Minibinder mutations against PtsN

The site on PtsN, a PTS IIA-like nitrogen regulatory protein from Chromatiales, poses a problem of mixed chemistry. Leucines and alanines on a helix offer a nonpolar surface, while arginines, histidines and an aspartate-bearing loop lie nearby. A binder has to cover the first and accommodate the rest.

Target sequence: MEISDIIETKRIACNADVTSKKRVLELMSELMGHDQNDAPTSAIFDSLFERERLGSTGLGNGIAIPHGRIKQSKRPIGAFALIHDGVDFDAPDNQPVDLVFGLVVPEESTAEHLQILAQLATRLNNPVVCEQLRRCHSSSELLAVLTEAPPAQVAS

Starting binder, 67 residues: SRRRRQLKIRVYELATEAANAVLKNPPSPERTRAINFIYGIWVRPTKSEEELEEQIKRLEELIEEFQ

Backbone model:
Amino acid sequence: MEISDIIETKRIACNADVTSKKRVLELMSELMGHDQNDAPTSAIFDSLFERERLGSTGLGNGIAIPHGRIKQSKRPIGAFALIHDGVDFDAPDNQPVDLVFGLVVPEESTAEHLQILAQLATRLNNPVVCEQLRRCHSSSELLAVLTEAPPAQVAS
Amino acid sequence: SRRRRQLKIRVYELATEAANAVLKNPPSPERTRAINFIYGIWVRPTKSEEELEEQIKRLEELIEEFQ
């Protein structure tokens, strides 16, 4: 499963104007619950919030991956936000967070979900990728950087 | 504490590296146990310095075992 399988432009907020950790988690849950097909926004928020209470999901260097498990979804759901001013996220390096990838997963698919988490962490720990994300001006640009999908020219 | 914060950063770095190594292997009981251990770090974090140090040692072992 690839990052492109779990995220799309309507779940991406470029230049988000949120000012607290709680507001970040609310934004993630709203972006993920946009379709309401898989899980209600309130269930997503509760899952993200309960995980965050156990310890910050900040990775350092301005990055957080809020995540949780939910019973209501049959598939992983991703969302992303580039935050305009950065937010205090209690990250282990005490730096504010401006790059947030939210992820909720079904409770029963451990290996698949670890694969997604590992891909996200690897990609977002790359400072070149992070600088590219911070320079984006639209959800479409953010999606392209997150997925590394160059235009394909295929003649069959 | 400052040491605890440094250990947390190291744990997540190693968990990411260990996951990448483990997931490249074909299915086995050993792979399943490794996946469950690594995933547990993400979903049920610990805050004790002693437990974090034990996690670091185990993650380093998994990287060597599965690379």
């Amino acid at each position: 499963m690839e990052i492109s399988d779990i995220i799309e432009t309507k779940r991406i907020a470029c230049n988000a104007d949120v000012t607290s950790k709680k507001r970040v988690l609310e934004l993630m849950s709203e972006l993920m619950g946009h379709d309401q097909n898989d899980a209600p926004t309130s269930a997503i928020f509760d899952s993200l919030f309960e995980r965050e209470r156990l310890g910050s999901t900040g990775l350092g260097n301005g990055i957080a991956i809020p995540h949780g498990r939910i019973k209501q979804s049959k598939r992983p759901i991703g969302a992303f936000a580039l935050i305009h001013d950065g937010v205090d996220f209690d990250a282990p390096d005490n730096q504010p967070v401006d790059l947030v990838f939210g992820l909720v997963v079904p409770e029963e698919s451990t290996a698949e979900h670890l694969q997604i988490l590992a891909q996200l962490a690897t990609r977002l720990n790359n400072p070149v990728v992070c600088e590219q994300l911070r320079r984006c001006h639209s959800s479409s640009e953010l999606l392209a950087v997150l997925t590394e999908a160059p235009p394909a020219q295929v003649a069959s | 504490s400052r040491r605890r914060r440094q250990l947390k950063i190291r744990v997540y770095e190693l968990a990411t590296e260990a996951a990448n190594a483990v997931l490249k292997n074909p299915p086995s009981p050993e792979r399943t146990r490794a996946i469950n251990f690594i995933y547990g770090i993400w979903v049920r974090p610990t805050k004790s310095e002693e437990e974090l140090e034990e996690q670091i040692k185990r993650l380093e072992e998994l990287i060597e075992e599965f690379q």

All structures and outcomes here are model predictions, and experiments might show different effects on binding.

At the start, the binder's first two helices lie against the target's helical stretch from Thr110 to Thr122, and binder Arg5 forms a salt bridge with target Asp90. Each variant is compared with the parent, the best design up to that point.

Variant 1. Thr16→Phe, Ala19→Leu and Ile35→Thr together rank far worse. In the parent, binder Thr16 rests on target Ala121 and Thr122, Ala19 on Leu114, and Ile35 on Ala111 and Leu114. The variant yields no reliable bound structure. Two larger side chains may crowd the target helix while threonine weakens a nonpolar contact, but the effects cannot be separated.

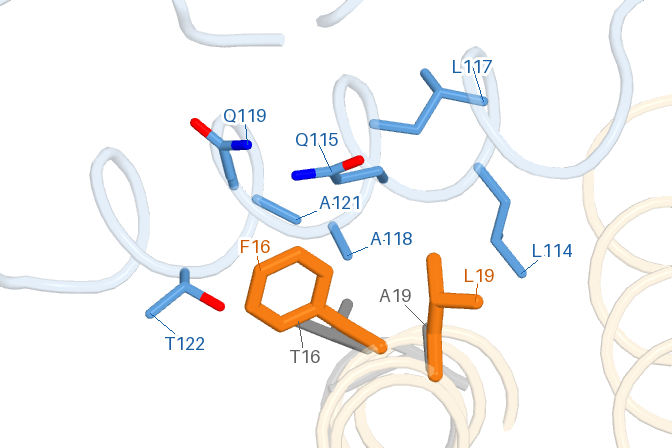
Thr16→Phe and Ala19→Leu overlaid on the parent's pose near target Leu114, Ala121 and Thr122, with old side chains gray, new ones orange and target residues blue. Throughout, dashed lines are the polar contacts of just the one model drawn; the text counts only contacts that most of the models share.

Variant 2. With Ile35→Val, predicted affinity rises sharply. Valine, on the binder's second helix, keeps isoleucine's contacts with target Ala111 and Leu114 and adds Thr110. Binder Thr16 also reaches target Ala118, suggesting that removing one carbon lets the helices settle more snugly. This becomes the parent.

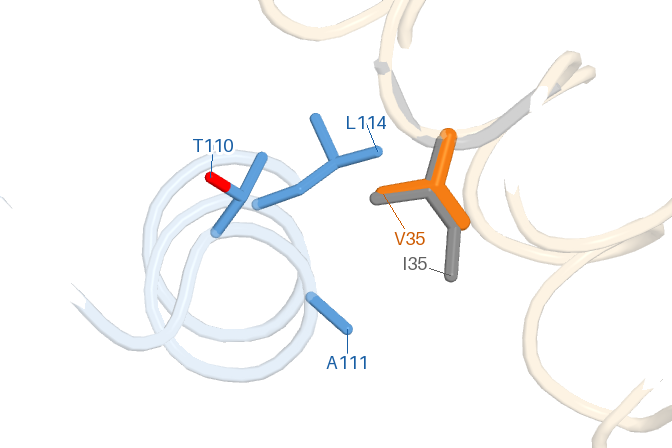
Ile35→Val beside target Thr110, Ala111 and Leu114.

Variant 3. The combination of Arg5→Asn, Tyr39→Asn and Pro45→Val ranks far worse. Binder Asn5 still touches target Pro92 but loses arginine's salt bridge to Asp90 and its hydrogen bonds to Asn94 and the Ala91 backbone. Asn39 hydrogen-bonds to the backbone of target Thr110 and Leu114, giving up tyrosine's packing against His113 and Leu117. Val45, in a binder loop, keeps target Leu54 but loses Arg51. The contacts gained in variant 2 also disappear, and any of these losses could contribute.

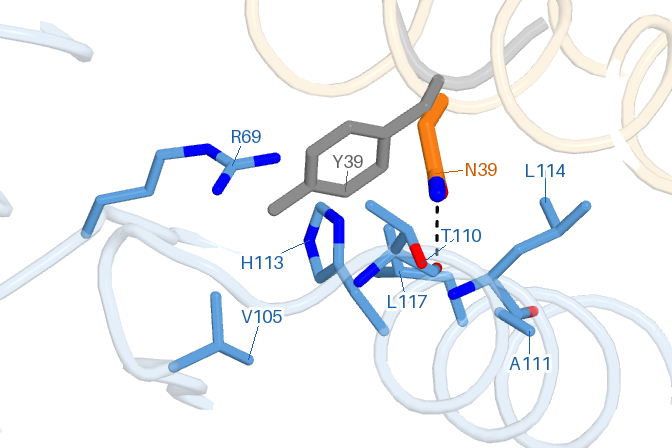
Tyr39→Asn among target Thr110, His113, Leu114 and Leu117.

Variant 4. Glu60→Arg ranks better and is carried forward. Neither residue at this position on the binder's third helix has a lasting contact with the target. The one new encounter puts binder Arg44 near target Arg69, a normally unfavorable pairing of like charges, so the contacts do not explain the gain.

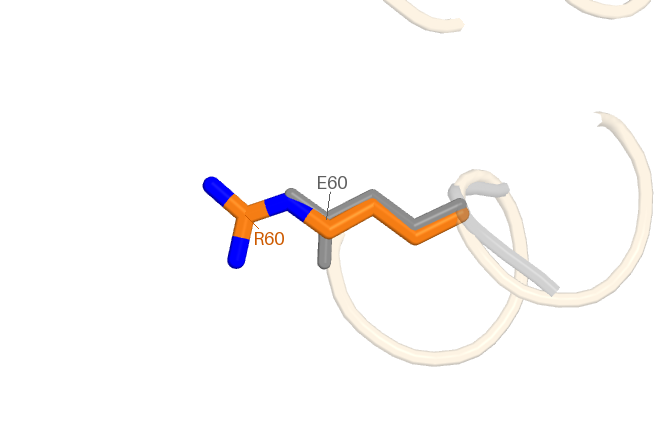
Glu60→Arg, with no target residue close enough to draw.

Variant 5. Predicted affinity falls steeply with Arg5→His, Tyr12→His and Val35→Leu. The mutations replace the binder's salt bridge partner for target Asp90, a tyrosine that hydrogen-bonds to target Arg51 and touches Leu59, and the valine against target Thr110, Ala111 and Leu114. No dependable complex emerges. Histidine is shorter than arginine and mostly neutral, and leucine may be too bulky, though none is tested alone.

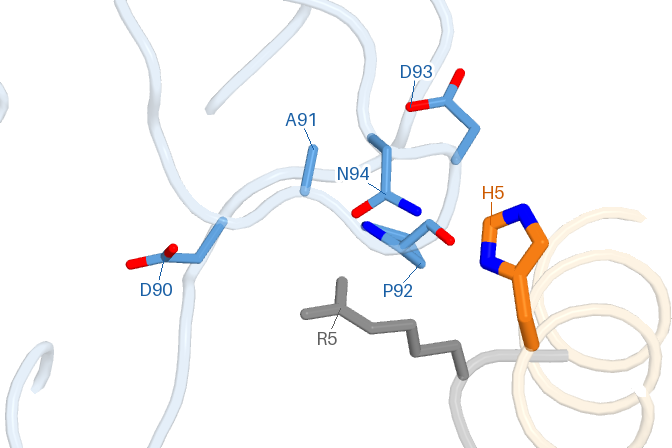
Arg5→His beside the target loop from Asp90 to Asn94.

Variant 6. Tyr12→Ile, Val35→Leu and Pro45→Trp give a far worse ranking, and the binder's placement is again uncertain. Isoleucine cannot make the tyrosine's hydrogen bond to target Arg51, and tryptophan puts a large ring where proline meets target Arg51 and Leu54. Leu35 is shared with variant 5, which makes it a suspect without proving it responsible.

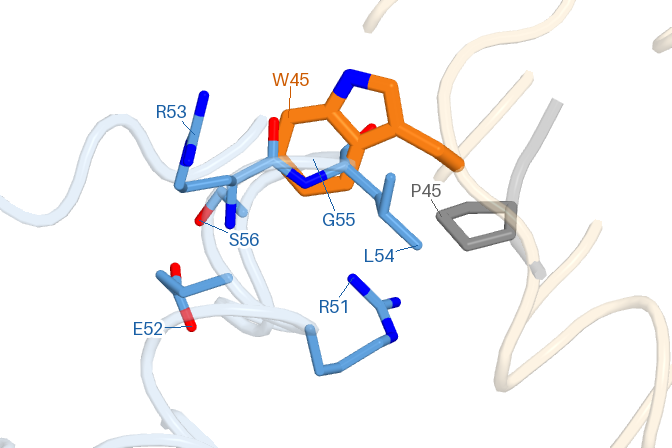
Pro45→Trp overlaid on the parent's pose near target Arg51 and Leu54.

Variant 7. Val35→Ile lowers predicted affinity greatly. Isoleucine holds target Ala111 and Leu114 but loses Thr110, while binder Tyr39 trades its packing on target Leu117 for a hydrogen bond to His113. This mirrors variant 2 in a newer parent and supports the idea that one extra carbon here disturbs the fit of the second helix.

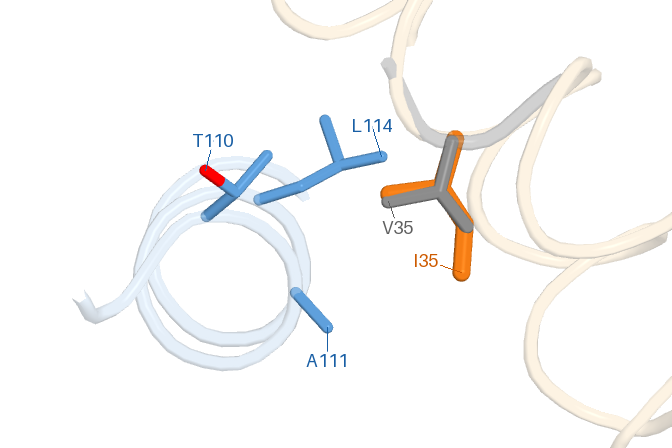
Val35→Ile beside target Thr110, Ala111 and Leu114.

Variant 8. Arg33→Glu ranks worse. This position on the binder's second helix makes no persistent target contact with either side chain, so the interface offers no direct explanation. As in variant 4, the more positive binder is favored, which could reflect long-range electrostatics or an effect on the binder's own fold.

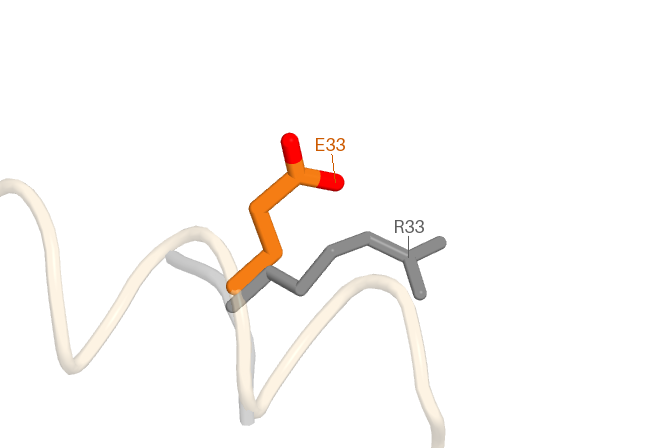
Arg33→Glu, with no target residue near enough to show.

Variant 9. Ile9→Ser, Arg31→Phe and Val35→Ser bring a large fall in predicted affinity. In the parent, binder Ile9 lies against target Pro92 and Asp93, Arg31 grazes Ala111, and Val35 meets Thr110, Ala111 and Leu114. The variant has no well-defined binding position. The serines remove nonpolar surface at two separate patches, a plausible cause, although phenylalanine may also contribute.

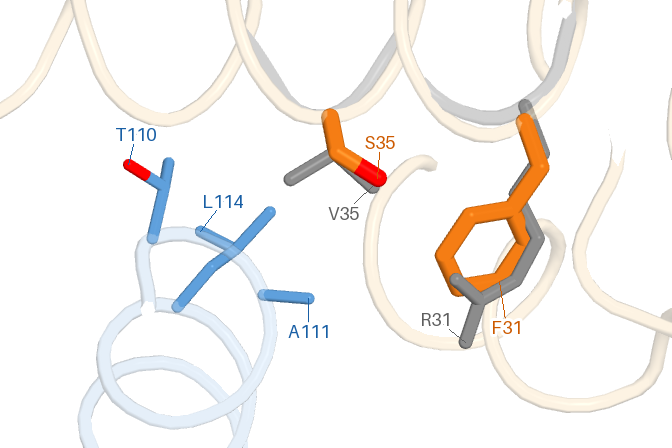
Val35→Ser and Arg31→Phe overlaid on the parent's pose near target Thr110, Ala111 and Leu114.

Variant 10. Ala19→Leu alone ranks far worse, leaving no reliable model of the complex. Alanine's methyl group, on the binder's first helix, already touches target Leu114, so a longer side chain probably has nowhere to go. This mutation could by itself account for the result of variant 1.

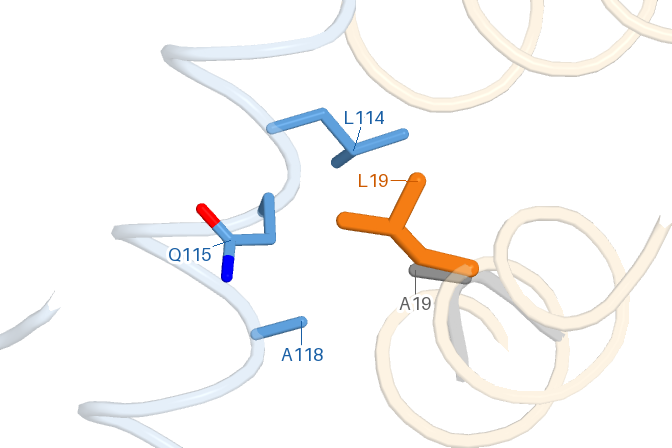
Ala19→Leu overlaid on the parent's pose near target Leu114, Gln115 and Ala118.

Variant 11. With Tyr12→Ile, Tyr39→Glu and Glu50→Lys, predicted affinity rises. Binder Tyr39 only packed against target Arg69, whereas Glu39 forms a salt bridge with it and hydrogen-bonds to His113. Glutamate keeps Thr110 and Leu114 but gives up Leu117, and binder Arg44 no longer sits near target Arg69. Ile12 loses the hydrogen bond to target Arg51 and only brushes Leu59, while position 50 makes no stable target contact before or after. The new charge pair is the likeliest benefit, though this variant cannot isolate it. All three mutations pass into the parent.

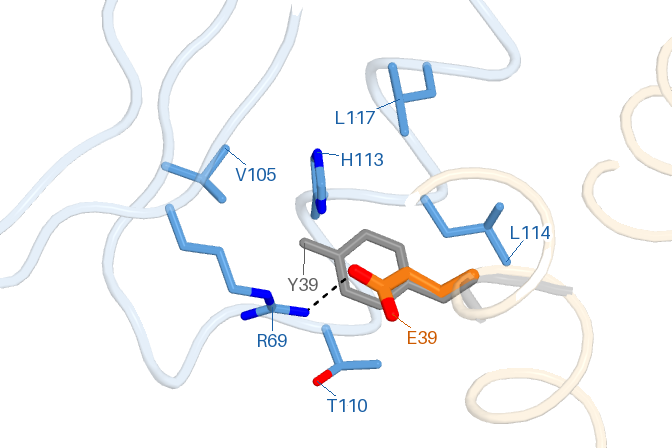
Tyr39→Glu among target Arg69, Thr110, His113 and Leu114.

Variant 12. Lys8→Arg, Asn36→Asp and Glu39→Met rank far worse as a set. Binder Met39 lies against target His113, Leu114 and Leu117 but has neither the Arg69 salt bridge nor the His113 hydrogen bond. Arg8 skims target Ser56 and Asp90 as well as the Pro92 that lysine grazed, and Asp36 loses a faint contact with target Thr110. The missing polar bonds at position 39 are the most evident cost, with the other mutations as possible contributors.

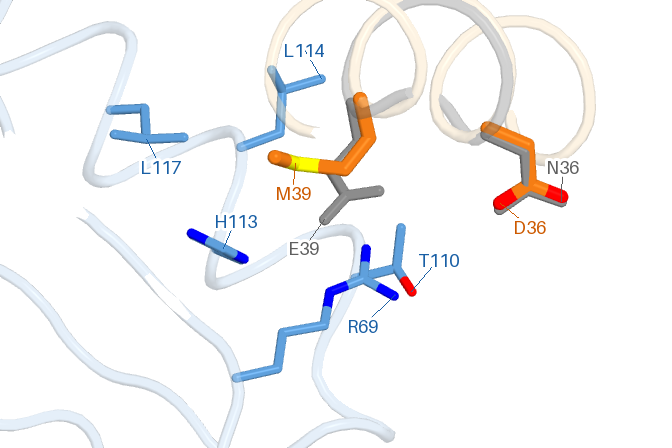
Glu39→Met and Asn36→Asp near target Arg69, Thr110 and His113.

Variant 13. For Val35→Pro, the ranking is far worse and no convincing bound arrangement appears. The parent's valine sits against target Thr110 and Ala111. Proline is similar in size but lacks a backbone NH, so it probably distorts the binder's second helix where it meets the target.

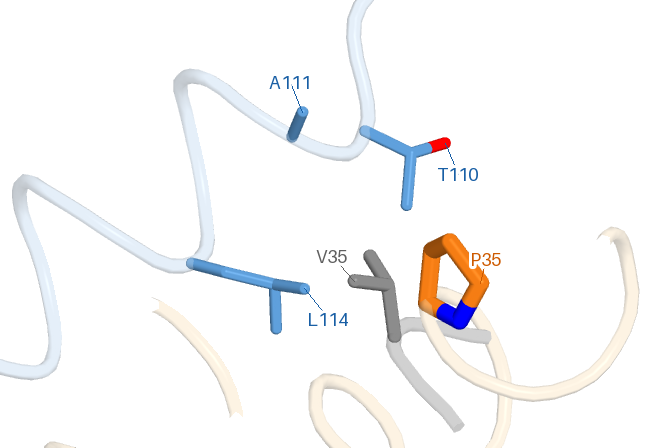
Val35→Pro beside target Thr110, Ala111 and Leu114.

Variant 14. Arg10→Glu leaves predicted affinity about the same, and the parent stays. Neither side chain on the binder's first helix holds a target contact. Elsewhere, binder Val35 gains target Leu114 while Thr16 loses Ala118. Since this charge reversal is tolerated, net charge alone seems insufficient to explain variants 4 and 8.

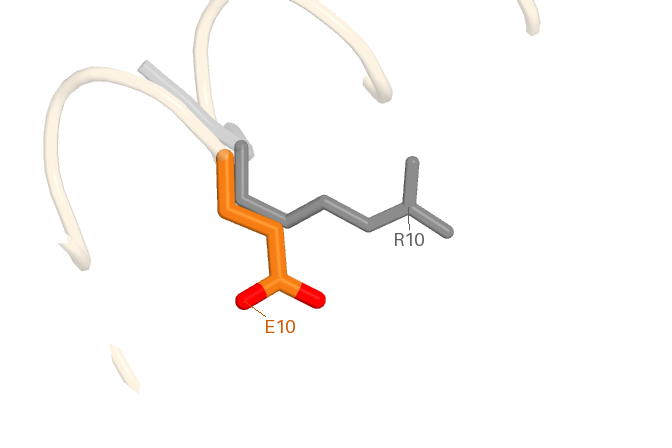
Arg10→Glu, with no target residue within drawing range.

Variant 15. Ala19→Ile sends predicted affinity far down, and the binder cannot be placed with any certainty. Like leucine in variant 10, isoleucine adds bulk where alanine meets target Leu114. Two differently branched side chains give the same result, which points to a lack of room.

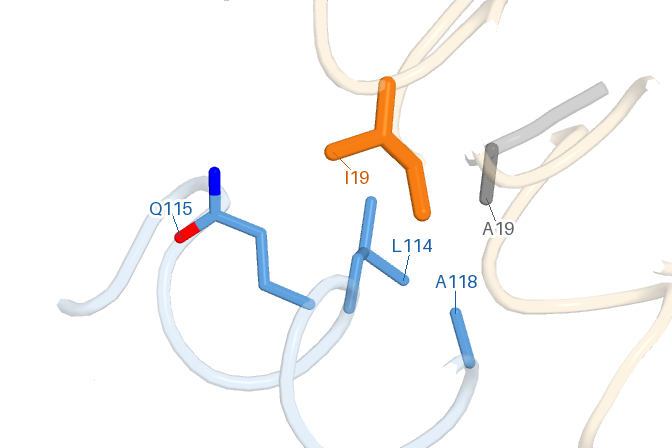
Ala19→Ile near target Leu114, Gln115 and Ala118.

Variant 16. Glu39→Tyr ranks far worse. The ring packs against target Arg69, Thr110, His113, Leu114 and Leu117, but the salt bridge and hydrogen bond vanish. Binder Ile12 sits more firmly on target Leu59, while Thr16 loses target Ala118 and Trp42 loses its packing against target His67. This single reversal isolates glutamate's value in this parent and suggests that pairing with Arg69 matters more than broader packing.

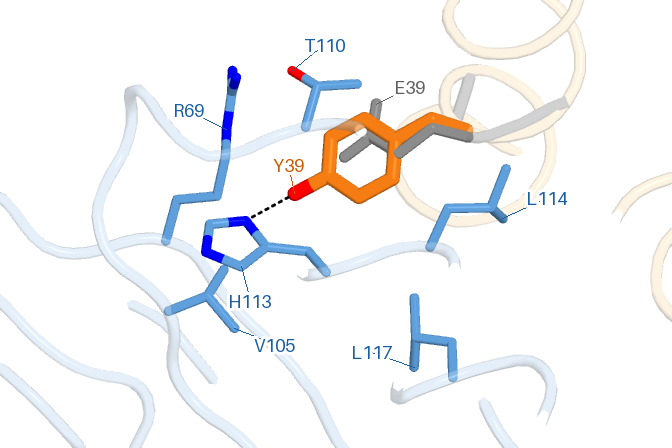
Glu39→Tyr among target Arg69, His113, Leu114 and Leu117.

The best design is variant 11, which carries Tyr12→Ile, Ile35→Val, Tyr39→Glu, Glu50→Lys and Glu60→Arg. It ranks far better than the start, and its interface is predicted with confidence.

Final sequence: SRRRRQLKIRVIELATEAANAVLKNPPSPERTRAVNFIEGIWVRPTKSEKELEEQIKRLRELIEEFQ

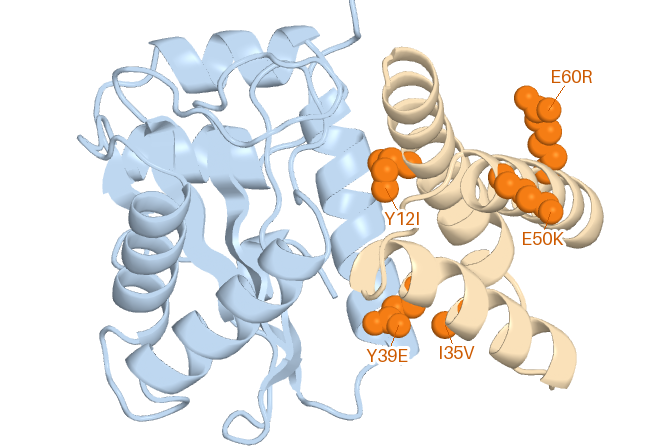
The final complex, with the target pale blue, the binder pale orange and side chains that differ from the start as orange spheres.

The predictions favor a binder that fits closely against the target helix around Leu114 and answers the charge of Arg69. That means alanine at binder position 19, valine at 35 against target Thr110 and Ala111, and glutamate at 39 to pair with target Arg69 and His113.

Other binder residues carry the rest of the modelled interface, though none is tested alone. Leu23 and Ile38 add nonpolar cover for target Leu114, and Thr16 meets Ala118, Ala121 and Thr122. Trp42 lies against target Leu59, His67, Leu117 and Ala121, with its backbone hydrogen-bonded to Arg51 and His67, and Pro45 rests on Arg51 and Leu54. Arg5 and Ile9 hold target Pro92, and Arg5 also bonds to Asn94, although its Asp90 salt bridge is absent from the final model.

Away from the interface, the predictions prefer arginine to glutamate at binder positions 33 and 60, for unclear reasons. They argue most strongly against bulky side chains at 19, extra bulk or proline at 35, and trading the charge at 39 for more packing.